Student: The target is the bacterial UPF0102 protein ENM20_04105: MSPKTSSFARGRDAEERAAEYLERLGYRIIGRNVRVGRLGEIDLVAYDGEVLVFIEVKARSSKRFGLPEDALTLRKQRRLLEVARAYLSLSGLEGIVCRFDVIALELGAQPPAIRLYRNAFGSEEAL

The starting antibody Fv is: VH: EVKLVESGGGLVKPGGSLKLSCTASGIIFSKSLMSWVRQIPEKRLEWVASIFNPEFISYPDSVKGRFTISRDNVRNILYLQMSSLRSEDTALYYCARINSLDYWGQGTLVTVSS VL: DIVMTQAAFSNPVTLGTSASISCRSTKSPSKSNGVSQPYWYLQKPGQSPQLLIYQITKRASGVPDRFSSSGSGTDFTLRISRVEAEDVGVYYCAQQYDLQLTFGGGTKLEIK

Modelled complex:
């Protein structure tokens, strides 16, 4: 049985492809794998126009895009919200309009399958 | 108008404990990163604690294990519980919000002396 | 572990002339965590510190335009054109990195 690519390596590949996809859509990537102390990490931070966007990248092995698999748990959503609030405070960007997007992609698909979920949870608003 | 008002300073013996308070108004306290910074007169500023929420707290090694920062977001009060105090902890202690509108209180004096 | 280094004193300056205050960091703010930026503070005699400059070059609200800042990498300079008597005090550079806040040792600005 051959060992599979590590989750770290697959996660890095997914994030690189997500960043390229977002750039083609006109996002301006300003941060990758942004760690906020011990609170957590944000996969990508970008501007979509004047809106600051926090992006979670999900690499998946399933061939079907199912909404339950592509959704974030409530616990993960709350954690990302906390990490984003801290990021804004540390960056001096309190009060800026922001939102949360999710990208789900399958690395082994032919052709590659990518799904962007804009405003995946919460609302476009100041945190 | 933003106000940060520290209280609770005073004279304490080495090894003793003291709890500082900072009452905040004019800011959205619950969304703010809050810090304590101390200064020995005519000496440099030294950061001593920061808190965003209970899972996002930081201390320098000089006070870690002896000082505990906390906050009450209902009453808009920042706290610093100091224990195992040393003469080196003698300073004016400022409450501050740093990295946005940067407001500092006037400080409360802690004197650690036998 | 970030260290911010400043000279303890500027040369005394004549009112109306320019002054410069230097700060060096052991680690570039632009590469740390993606969020830290250098700050400049003034502490006037008997007062709490007040913010002058954030995000390297941006003046805080109410700060006169005779205050400016420049720098890149690990070297930063605060410039004060047309120094006034009210500018007397100690100038601190600062950096926040990974929740840690580090201050320089302060540079005292003296008038002739």
């Amino acid at each position: 049985m051959s060992p599979k690519t590590s989750s770290f390596a697959r996660g890095r590949d997914a994030e690189e492809r997500a960043a390229e996809y977002l750039e083609r859509l006109g996002y301006r990537i300003i941060g990758r794998n942004v760690r906020v102390g011990r609170l957590g990490e944000i996969d990508l931070v970008a501007y979509d126009g004047e809106v600051l966007v926090f992006i979670e990248v999900k690499a998946r092995s399933s061939k079907r895009f199912g909404l339950p698999e592509d959704a974030l748990t409530l616990r993960k959503q709350r954690r990302l919200l906390e990490v984003a609030r801290a990021y804004l405070s540390l960056s001096g960007l309190e009060g800026i309009v922001c939102r949360f997007d999710v990208i789900a992609l399958e690395l082994g698909a032919q052709p590659p399958a990518i799904r962007l979920y804009r405003n995946a949870f919460g609302s476009e608003e100041a945190l | 108008e933003v106000k940060l008002v520290e209280s609770g300073g005073g004279l304490v013996k080495p090894g003793g404990s003291l709890k500082l308070s900072c009452t905040a108004s004019g800011i959205i306290f619950s969304k703010s990163l809050m810090s304590w910074v101390r200064q020995i007169p005519e000496k440099r500023l030294e950061w001593v604690a920061s808190i965003f929420n209970p899972e996002f707290i930081s201390y320098p090694d000089s006070v870690k294990g002896r000082f505990t920062i906390s906050r009450d977001n209902v009453r808009n009060i920042l706290y610093l519980q100091m224990s195992s105090l040393r003469s080196e902890d003698t300073a004016l202690y400022y409450c501050a919000r740093i990295n946005s509108l940067d407001y500092w209180g006037q400080g409360t004096l802690v004197t650690v002396s036998s | 572990d970030i260290v911010m280094t400043q000279a303890a004193f500027s040369n005394p300056v004549t009112l109306g002339t320019s002054a410069s205050i230097s700060c060096r960091s052991t680690k570039s703010p632009s590469k740390s965590n993606g969020v830290s930026q250098p700050y400049w503070y003034l502490q006037k005699p008997g007062q709490s510190p007040q913010l002058l400059i954030y995000q390297i070059t941006k003046r805080a609200s109410g700060v006169p335009d005779r205050f400016s800042s420049s720098g890149s990498g690990t070297d930063f300079t605060l410039r004060i054109s047309r120094v006034e008597a009210e500018d007397v005090g100690v100038y601190y550079c600062a950096q926040q990195y990974d929740l840690q806040l580090t201050f320089g040792g302060g540079t005292k600005l003296e008038i002739k």

Tutor: Nothing here is measured; every structure and every effect on binding is a model's prediction.

Student: Numbering each chain sequentially, with H: for heavy, L: for light and no prefix for the target, what do H:L33→R and L:D98→W do?

Tutor: They bring a predicted loss. In CDR-H1, H:L33 lies against L90 and hydrogen-bonds through its backbone to S89, while L:D98 in CDR-L3 only grazes G37. Arginine may suit that greasy spot poorly, but the candidate has no reliable placement to inspect. The start remains the running best.

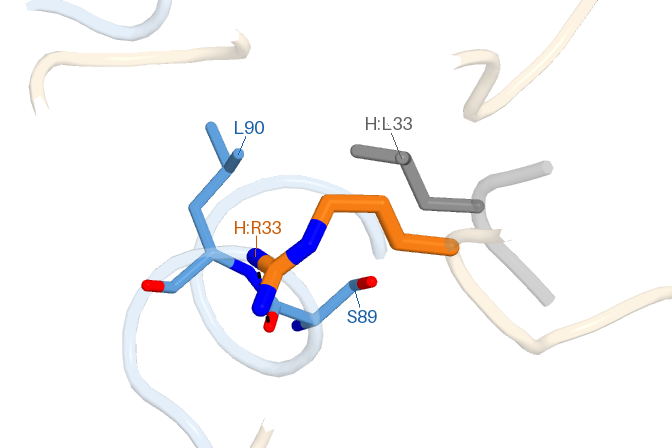
H:L33→R near S89 and L90, with the old side chain gray, the new one orange and target residues blue. In every panel, a dashed line is a polar contact in that particular model; the description keeps to bonds found in a majority of the models.

Student: What about H:E55→P with L:Q96→G?

Tutor: Again a predicted loss. H:E55 in CDR-H2 forms a salt bridge with R79, despite the like charge of nearby E82, and L:Q96 in CDR-L3 rests on L90. Proline cannot pair charges and glycine has no side chain, so either could matter. The new binding arrangement is uncertain.

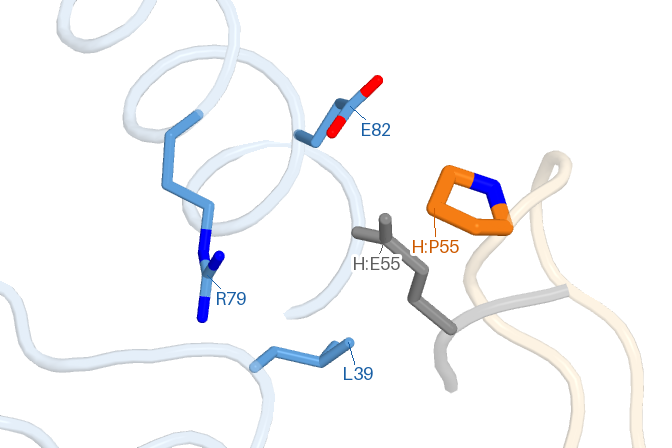
H:E55→P beside L39, R79 and E82.

Student: And H:F52→Y with L:D98→L?

Tutor: The pair is a predicted loss. H:F52 in CDR-H2 leans on R85 and A86 in the target's helix, where an added hydroxyl might be awkward to bury. Leucine removes a charge near G37. With no dependable complex, I cannot separate their effects.

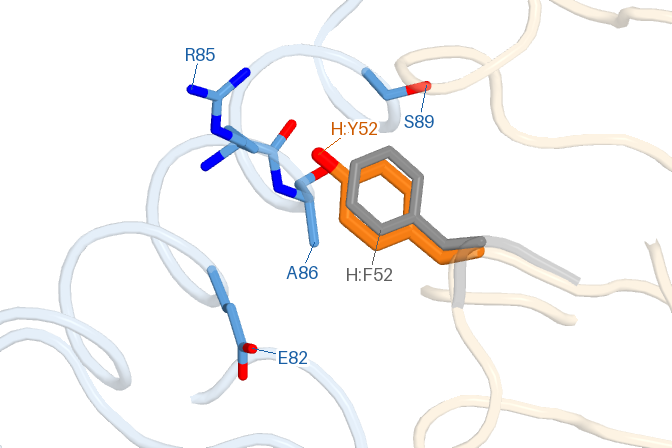
H:F52→Y near E82, R85, A86 and S89, with the variant overlaid on the earlier pose.

Student: Suppose H:F52→Y comes with L:Q96→I instead?

Tutor: That too gives a predicted loss, with unresolved contacts. Isoleucine looks a reasonable neighbor for L90, though it branches closer to the backbone than glutamine. Suspicion falls on the shared tyrosine, but it is never tried alone.

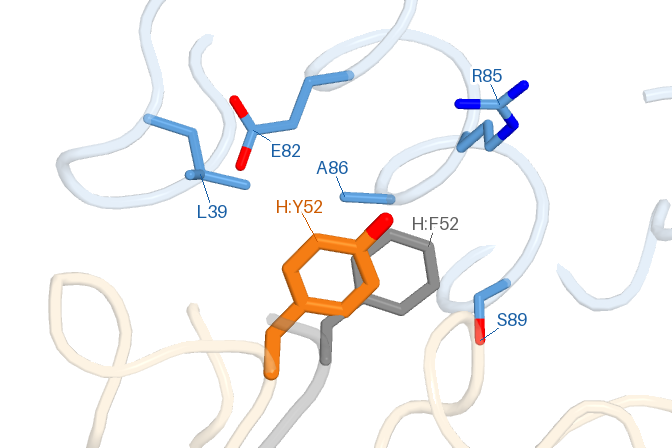
H:F52→Y among L39, E82, R85, A86 and S89.

Student: How do H:F56→S and H:N99→Y fare?

Tutor: They amount to a predicted loss. H:F56 in CDR-H2 covers V36, G37, L39, A86 and L90, a nonpolar patch that small, polar serine probably fills badly. Tyrosine adds bulk in CDR-H3, where H:N99 just brushes S89 and G92. The model cannot settle on a position for this candidate.

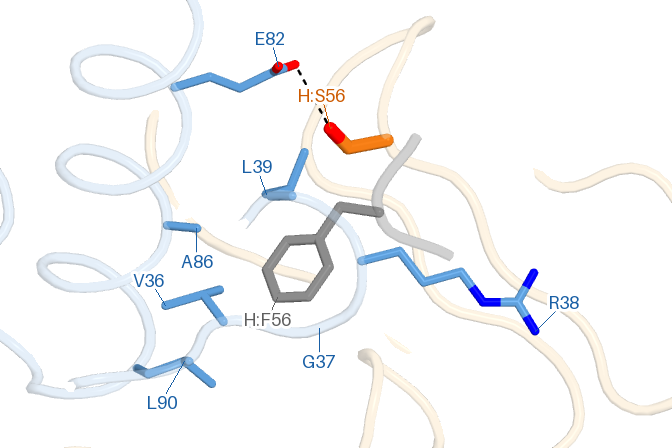
H:F56→S with V36, G37, R38, L39, E82, A86 and L90.

Student: What of H:S100→D with L:V35→A?

Tutor: Another predicted loss, without a trustworthy docking. H:S100 in CDR-H3 has no lasting contact, but aspartate could be repelled by E94. Alanine trims the CDR-L1 valine that meets Y87 and L90. We still have the starting design.

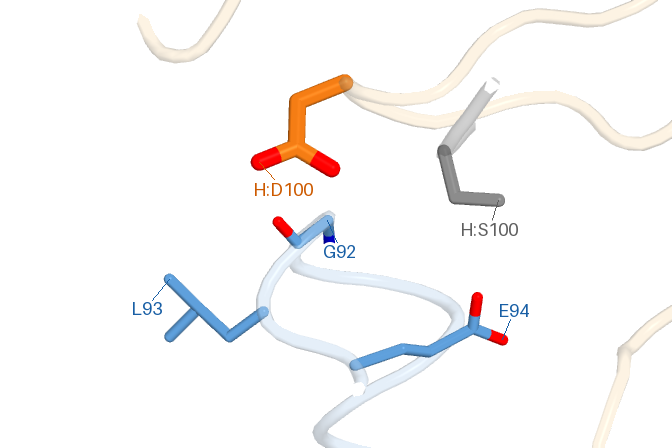
H:S100→D near G92, L93 and E94.

Student: What happens with L:G34→Y and L:Q55→R?

Tutor: A predicted gain, making this the running best. In CDR-L1, glycine makes no consistent contact, whereas tyrosine lies against L90 and S91 and hydrogen-bonds to the L90 backbone. In CDR-L2, glutamine skims S91 and G92, whereas arginine's long side chain reaches L93. The added surface plausibly outweighs what goes: L:V35 leaves L90, and H:K31 loses its hydrogen bond to the L127 backbone. Neither replacement can claim the credit alone.

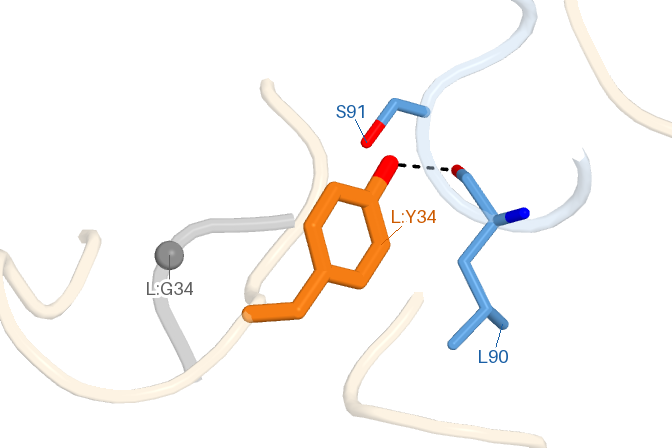
L:G34→Y beside L90 and S91.

Student: On that background, what about H:L33→F and L:Y39→F?

Tutor: The result is a predicted loss. H:F33 keeps leucine's contact with L90 and restores the backbone bond to S89, while L:F39 in CDR-L1 gives up tyrosine's faint touch on L90. Other contacts appear, but H:F56 comes away from G37 and L90. Perhaps the larger ring crowds that area; the contacts give no clear answer.

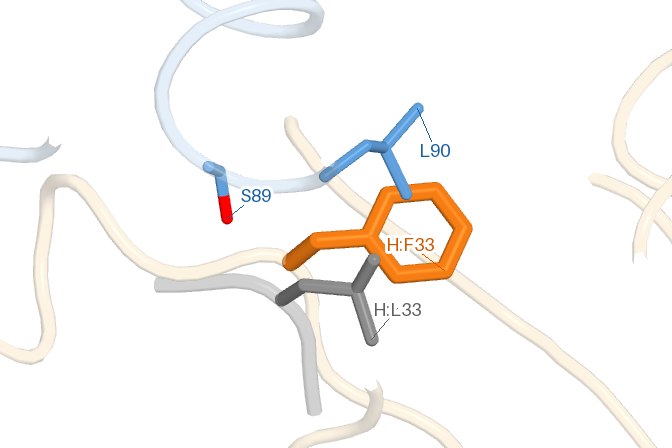
H:L33→F next to S89 and L90.

Student: And H:E55→M with L:L99→Y?

Tutor: Here the predicted loss is large. Methionine cannot keep the salt bridge to R79, and tyrosine enlarges a CDR-L3 residue that just reaches L90. Both candidates that remove H:E55 lose ground, which hints that its charge matters, but neither yields a credible structure.

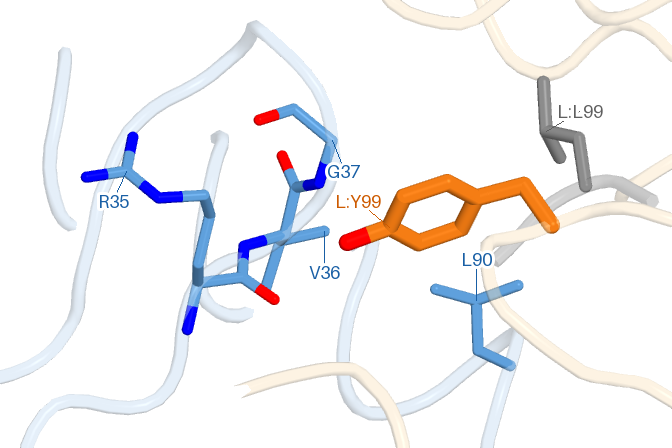
L:L99→Y near R35, V36, G37 and L90, with the variant overlaid on the earlier pose.

Student: What comes of H:F56→L and L:V35→P?

Tutor: A large predicted gain, and both replacements join the running best. Leucine retains only L39 from phenylalanine's broad patch. Proline lightly touches Y87 and S91, where valine no longer has a stable contact. Meanwhile H:E55 settles against R38 with a backbone-to-backbone hydrogen bond, and L:Y34 reaches V34, although H:L33 leaves L90 and H:S100 leaves G92. I infer that a smaller nonpolar side chain, a stiffer CDR-L1, or both let the neighbors fit better.

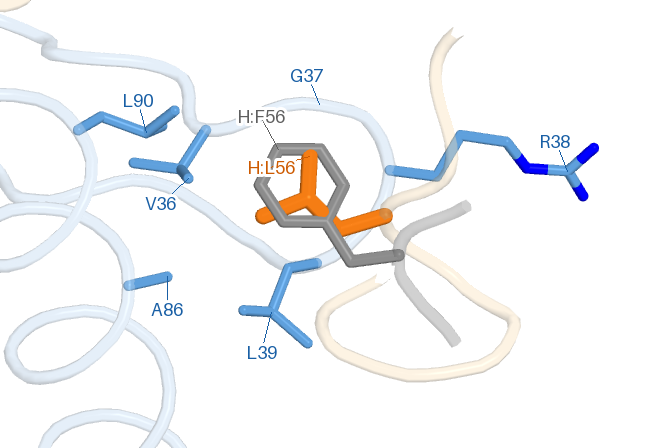
H:F56→L with V36, G37, R38, L39, A86 and L90.

Student: From there, what do H:L56→P and H:S100→T do?

Tutor: They produce a large predicted loss. Proline contacts V36 and L90 instead of L39. H:E55 trades its backbone-to-backbone bond with R38 for side-chain interactions, and H:N53 loses its hydrogen bond to E82, so proline may distort CDR-H2. H:S100 hydrogen-bonds to E94 in the running best, and threonine fails to preserve that despite its hydroxyl.

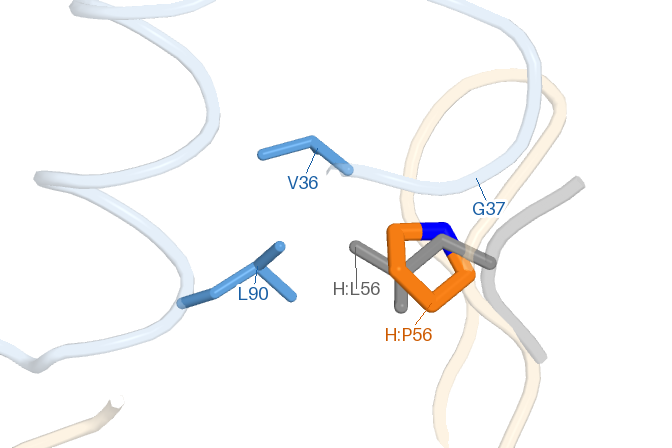
H:L56→P near V36, G37 and L90, with the old binder overlaid on the new pose.

Student: How about L:P35→V with L:Y39→R?

Tutor: The prediction is essentially unchanged, so the running best stays. Valine fits more closely against Y87 and S91 than proline and adds L90, while arginine loses tyrosine's slight contact with S91 and G92. The binder moves, gaining an H:N99 hydrogen bond to E94 but pulling H:F52 off L39. These changes may cancel, and proline appears dispensable in this pairing.

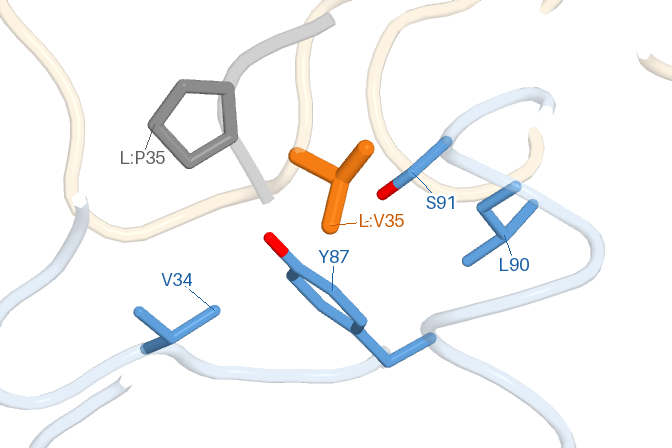
L:P35→V near V34, Y87, L90 and S91, with the old binder overlaid on the new pose.

Student: And H:I98→Y with L:P35→G?

Tutor: That is a predicted loss. Both positions stay marginal: the CDR-H3 tyrosine grazes S89 where isoleucine grazes E94, and glycine skims L90 and S91. However, L:Y34 loses V34 and its hydrogen bond to the R35 backbone, and H:N99 loses its bond to the S89 backbone. Flexible glycine may support the neighboring L:Y34 less well.

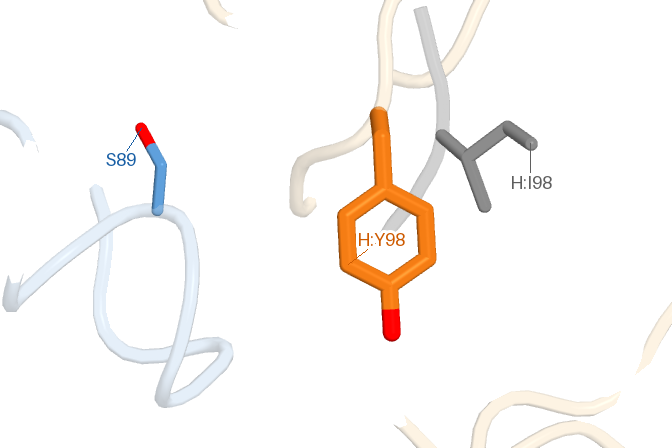
H:I98→Y beside S89.

Student: What about H:S100→E and L:P35→W?

Tutor: Together they give a large predicted loss. Tryptophan spreads over V34, V36, Y87 and L90, far beyond proline's reach, but the binder is repositioned, with H:K31 leaving R85. Glutamate forfeits serine's bond to E94 and would repel that acid. Bulk or charge could be responsible, and a wider contact need not mean a better fit.

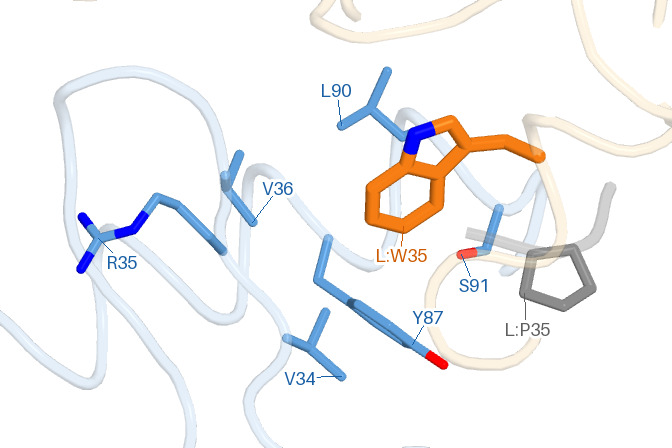
L:P35→W among V34, R35, V36, Y87, L90 and S91.

Student: What do H:F52→L and H:N53→K give?

Tutor: This predicted loss is also large. H:F52 spans L39, E82, R85 and A86, whereas leucine reaches only A86 and S89. Lysine turns the neighboring asparagine's hydrogen bond to E82 into a salt bridge, yet the H:E55 backbone bond to R38 disappears. The charge pair seemingly cannot make up for the poorer seating of CDR-H2.

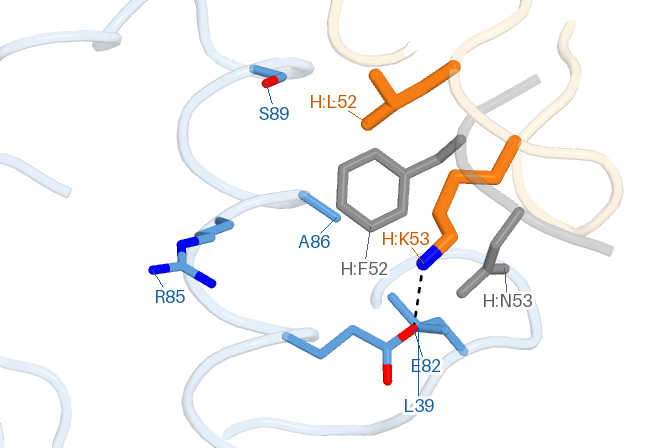
H:F52→L and H:N53→K with L39, E82, R85, A86 and S89.

Student: And H:N99→Y with L:R55→L?

Tutor: They come out as a predicted loss. Tyrosine rests on L90 but sacrifices asparagine's hydrogen bond to the S89 backbone. Leucine keeps arginine's contact with L93, while H:E55 draws back from R38 and L:S36 from S91. H:N99→Y features in both of its losing candidates with different partners, so a compact polar residue may suit this spot better.

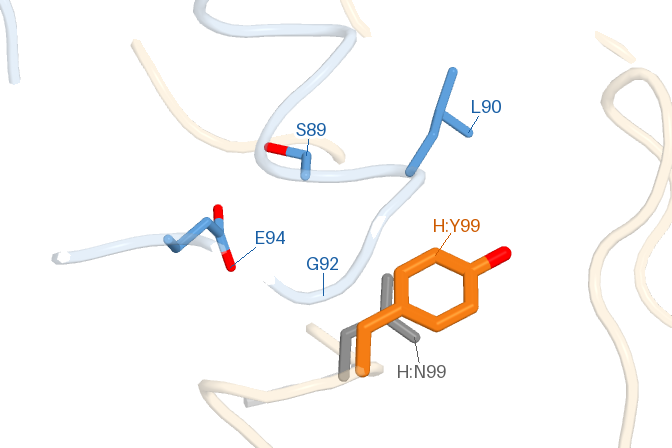
H:N99→Y near S89, L90, G92 and E94.

Student: What about H:F52→Y with H:S100→Y?

Tutor: The model returns a large predicted loss. H:Y52 keeps L39, E82 and A86 but loses R85. H:Y100 lies against E94 without serine's hydrogen bond, and a new bond from L:R55 to the E94 backbone evidently does not compensate. Both sites may have little room for a larger side chain.

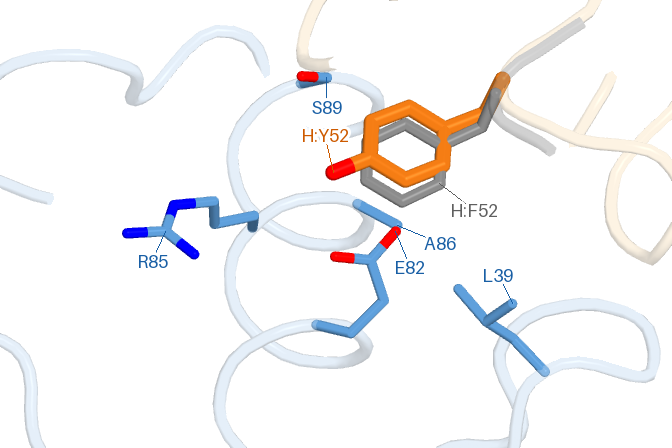
H:F52→Y beside L39, E82, R85, A86 and S89.

Student: Which design is best overall?

Tutor: The one carrying L:G34→Y, L:Q55→R, H:F56→L and L:V35→P, a large predicted gain over the start with a confidently modelled interface: VH: EVKLVESGGGLVKPGGSLKLSCTASGIIFSKSLMSWVRQIPEKRLEWVASIFNPELISYPDSVKGRFTISRDNVRNILYLQMSSLRSEDTALYYCARINSLDYWGQGTLVTVSS VL: DIVMTQAAFSNPVTLGTSASISCRSTKSPSKSNYPSQPYWYLQKPGQSPQLLIYRITKRASGVPDRFSSSGSGTDFTLRISRVEAEDVGVYYCAQQYDLQLTFGGGTKLEIK

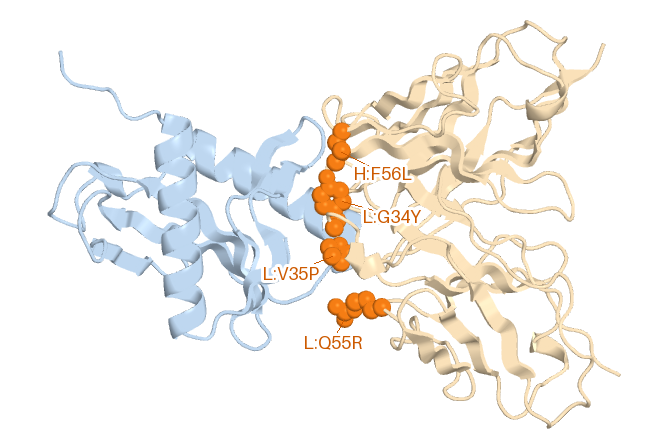
The final complex, with the target pale blue, the binder pale orange and side chains that differ from the start as orange spheres.

Student: So what does this target want from a binder?

Tutor: The predictions favor nonpolar cover for its helix and neighboring strands. That means phenylalanine at H:52 over L39, E82, R85 and A86, leucine at H:56 against L39, and tyrosine at L:34 across V34, R35, V36, Y87 and L90. A compact proline or valine fits L:35. H:L33 meets S89, L:Q96 and L:L99 flank L90, and the long side chain of L:R55 reaches L93.

They also favor well-placed polar partners: H:E55 for R79 and the R38 backbone, H:N53 for E82, H:N99 for the S89 backbone and small H:S100 for E94.

They disfavor removing the acid at H:55, putting an acid or a larger residue at H:100, tyrosine at H:52 or H:99, serine or proline at H:56, and very small or very bulky residues at L:35. Since replacements always come in pairs, each of these preferences is an inference.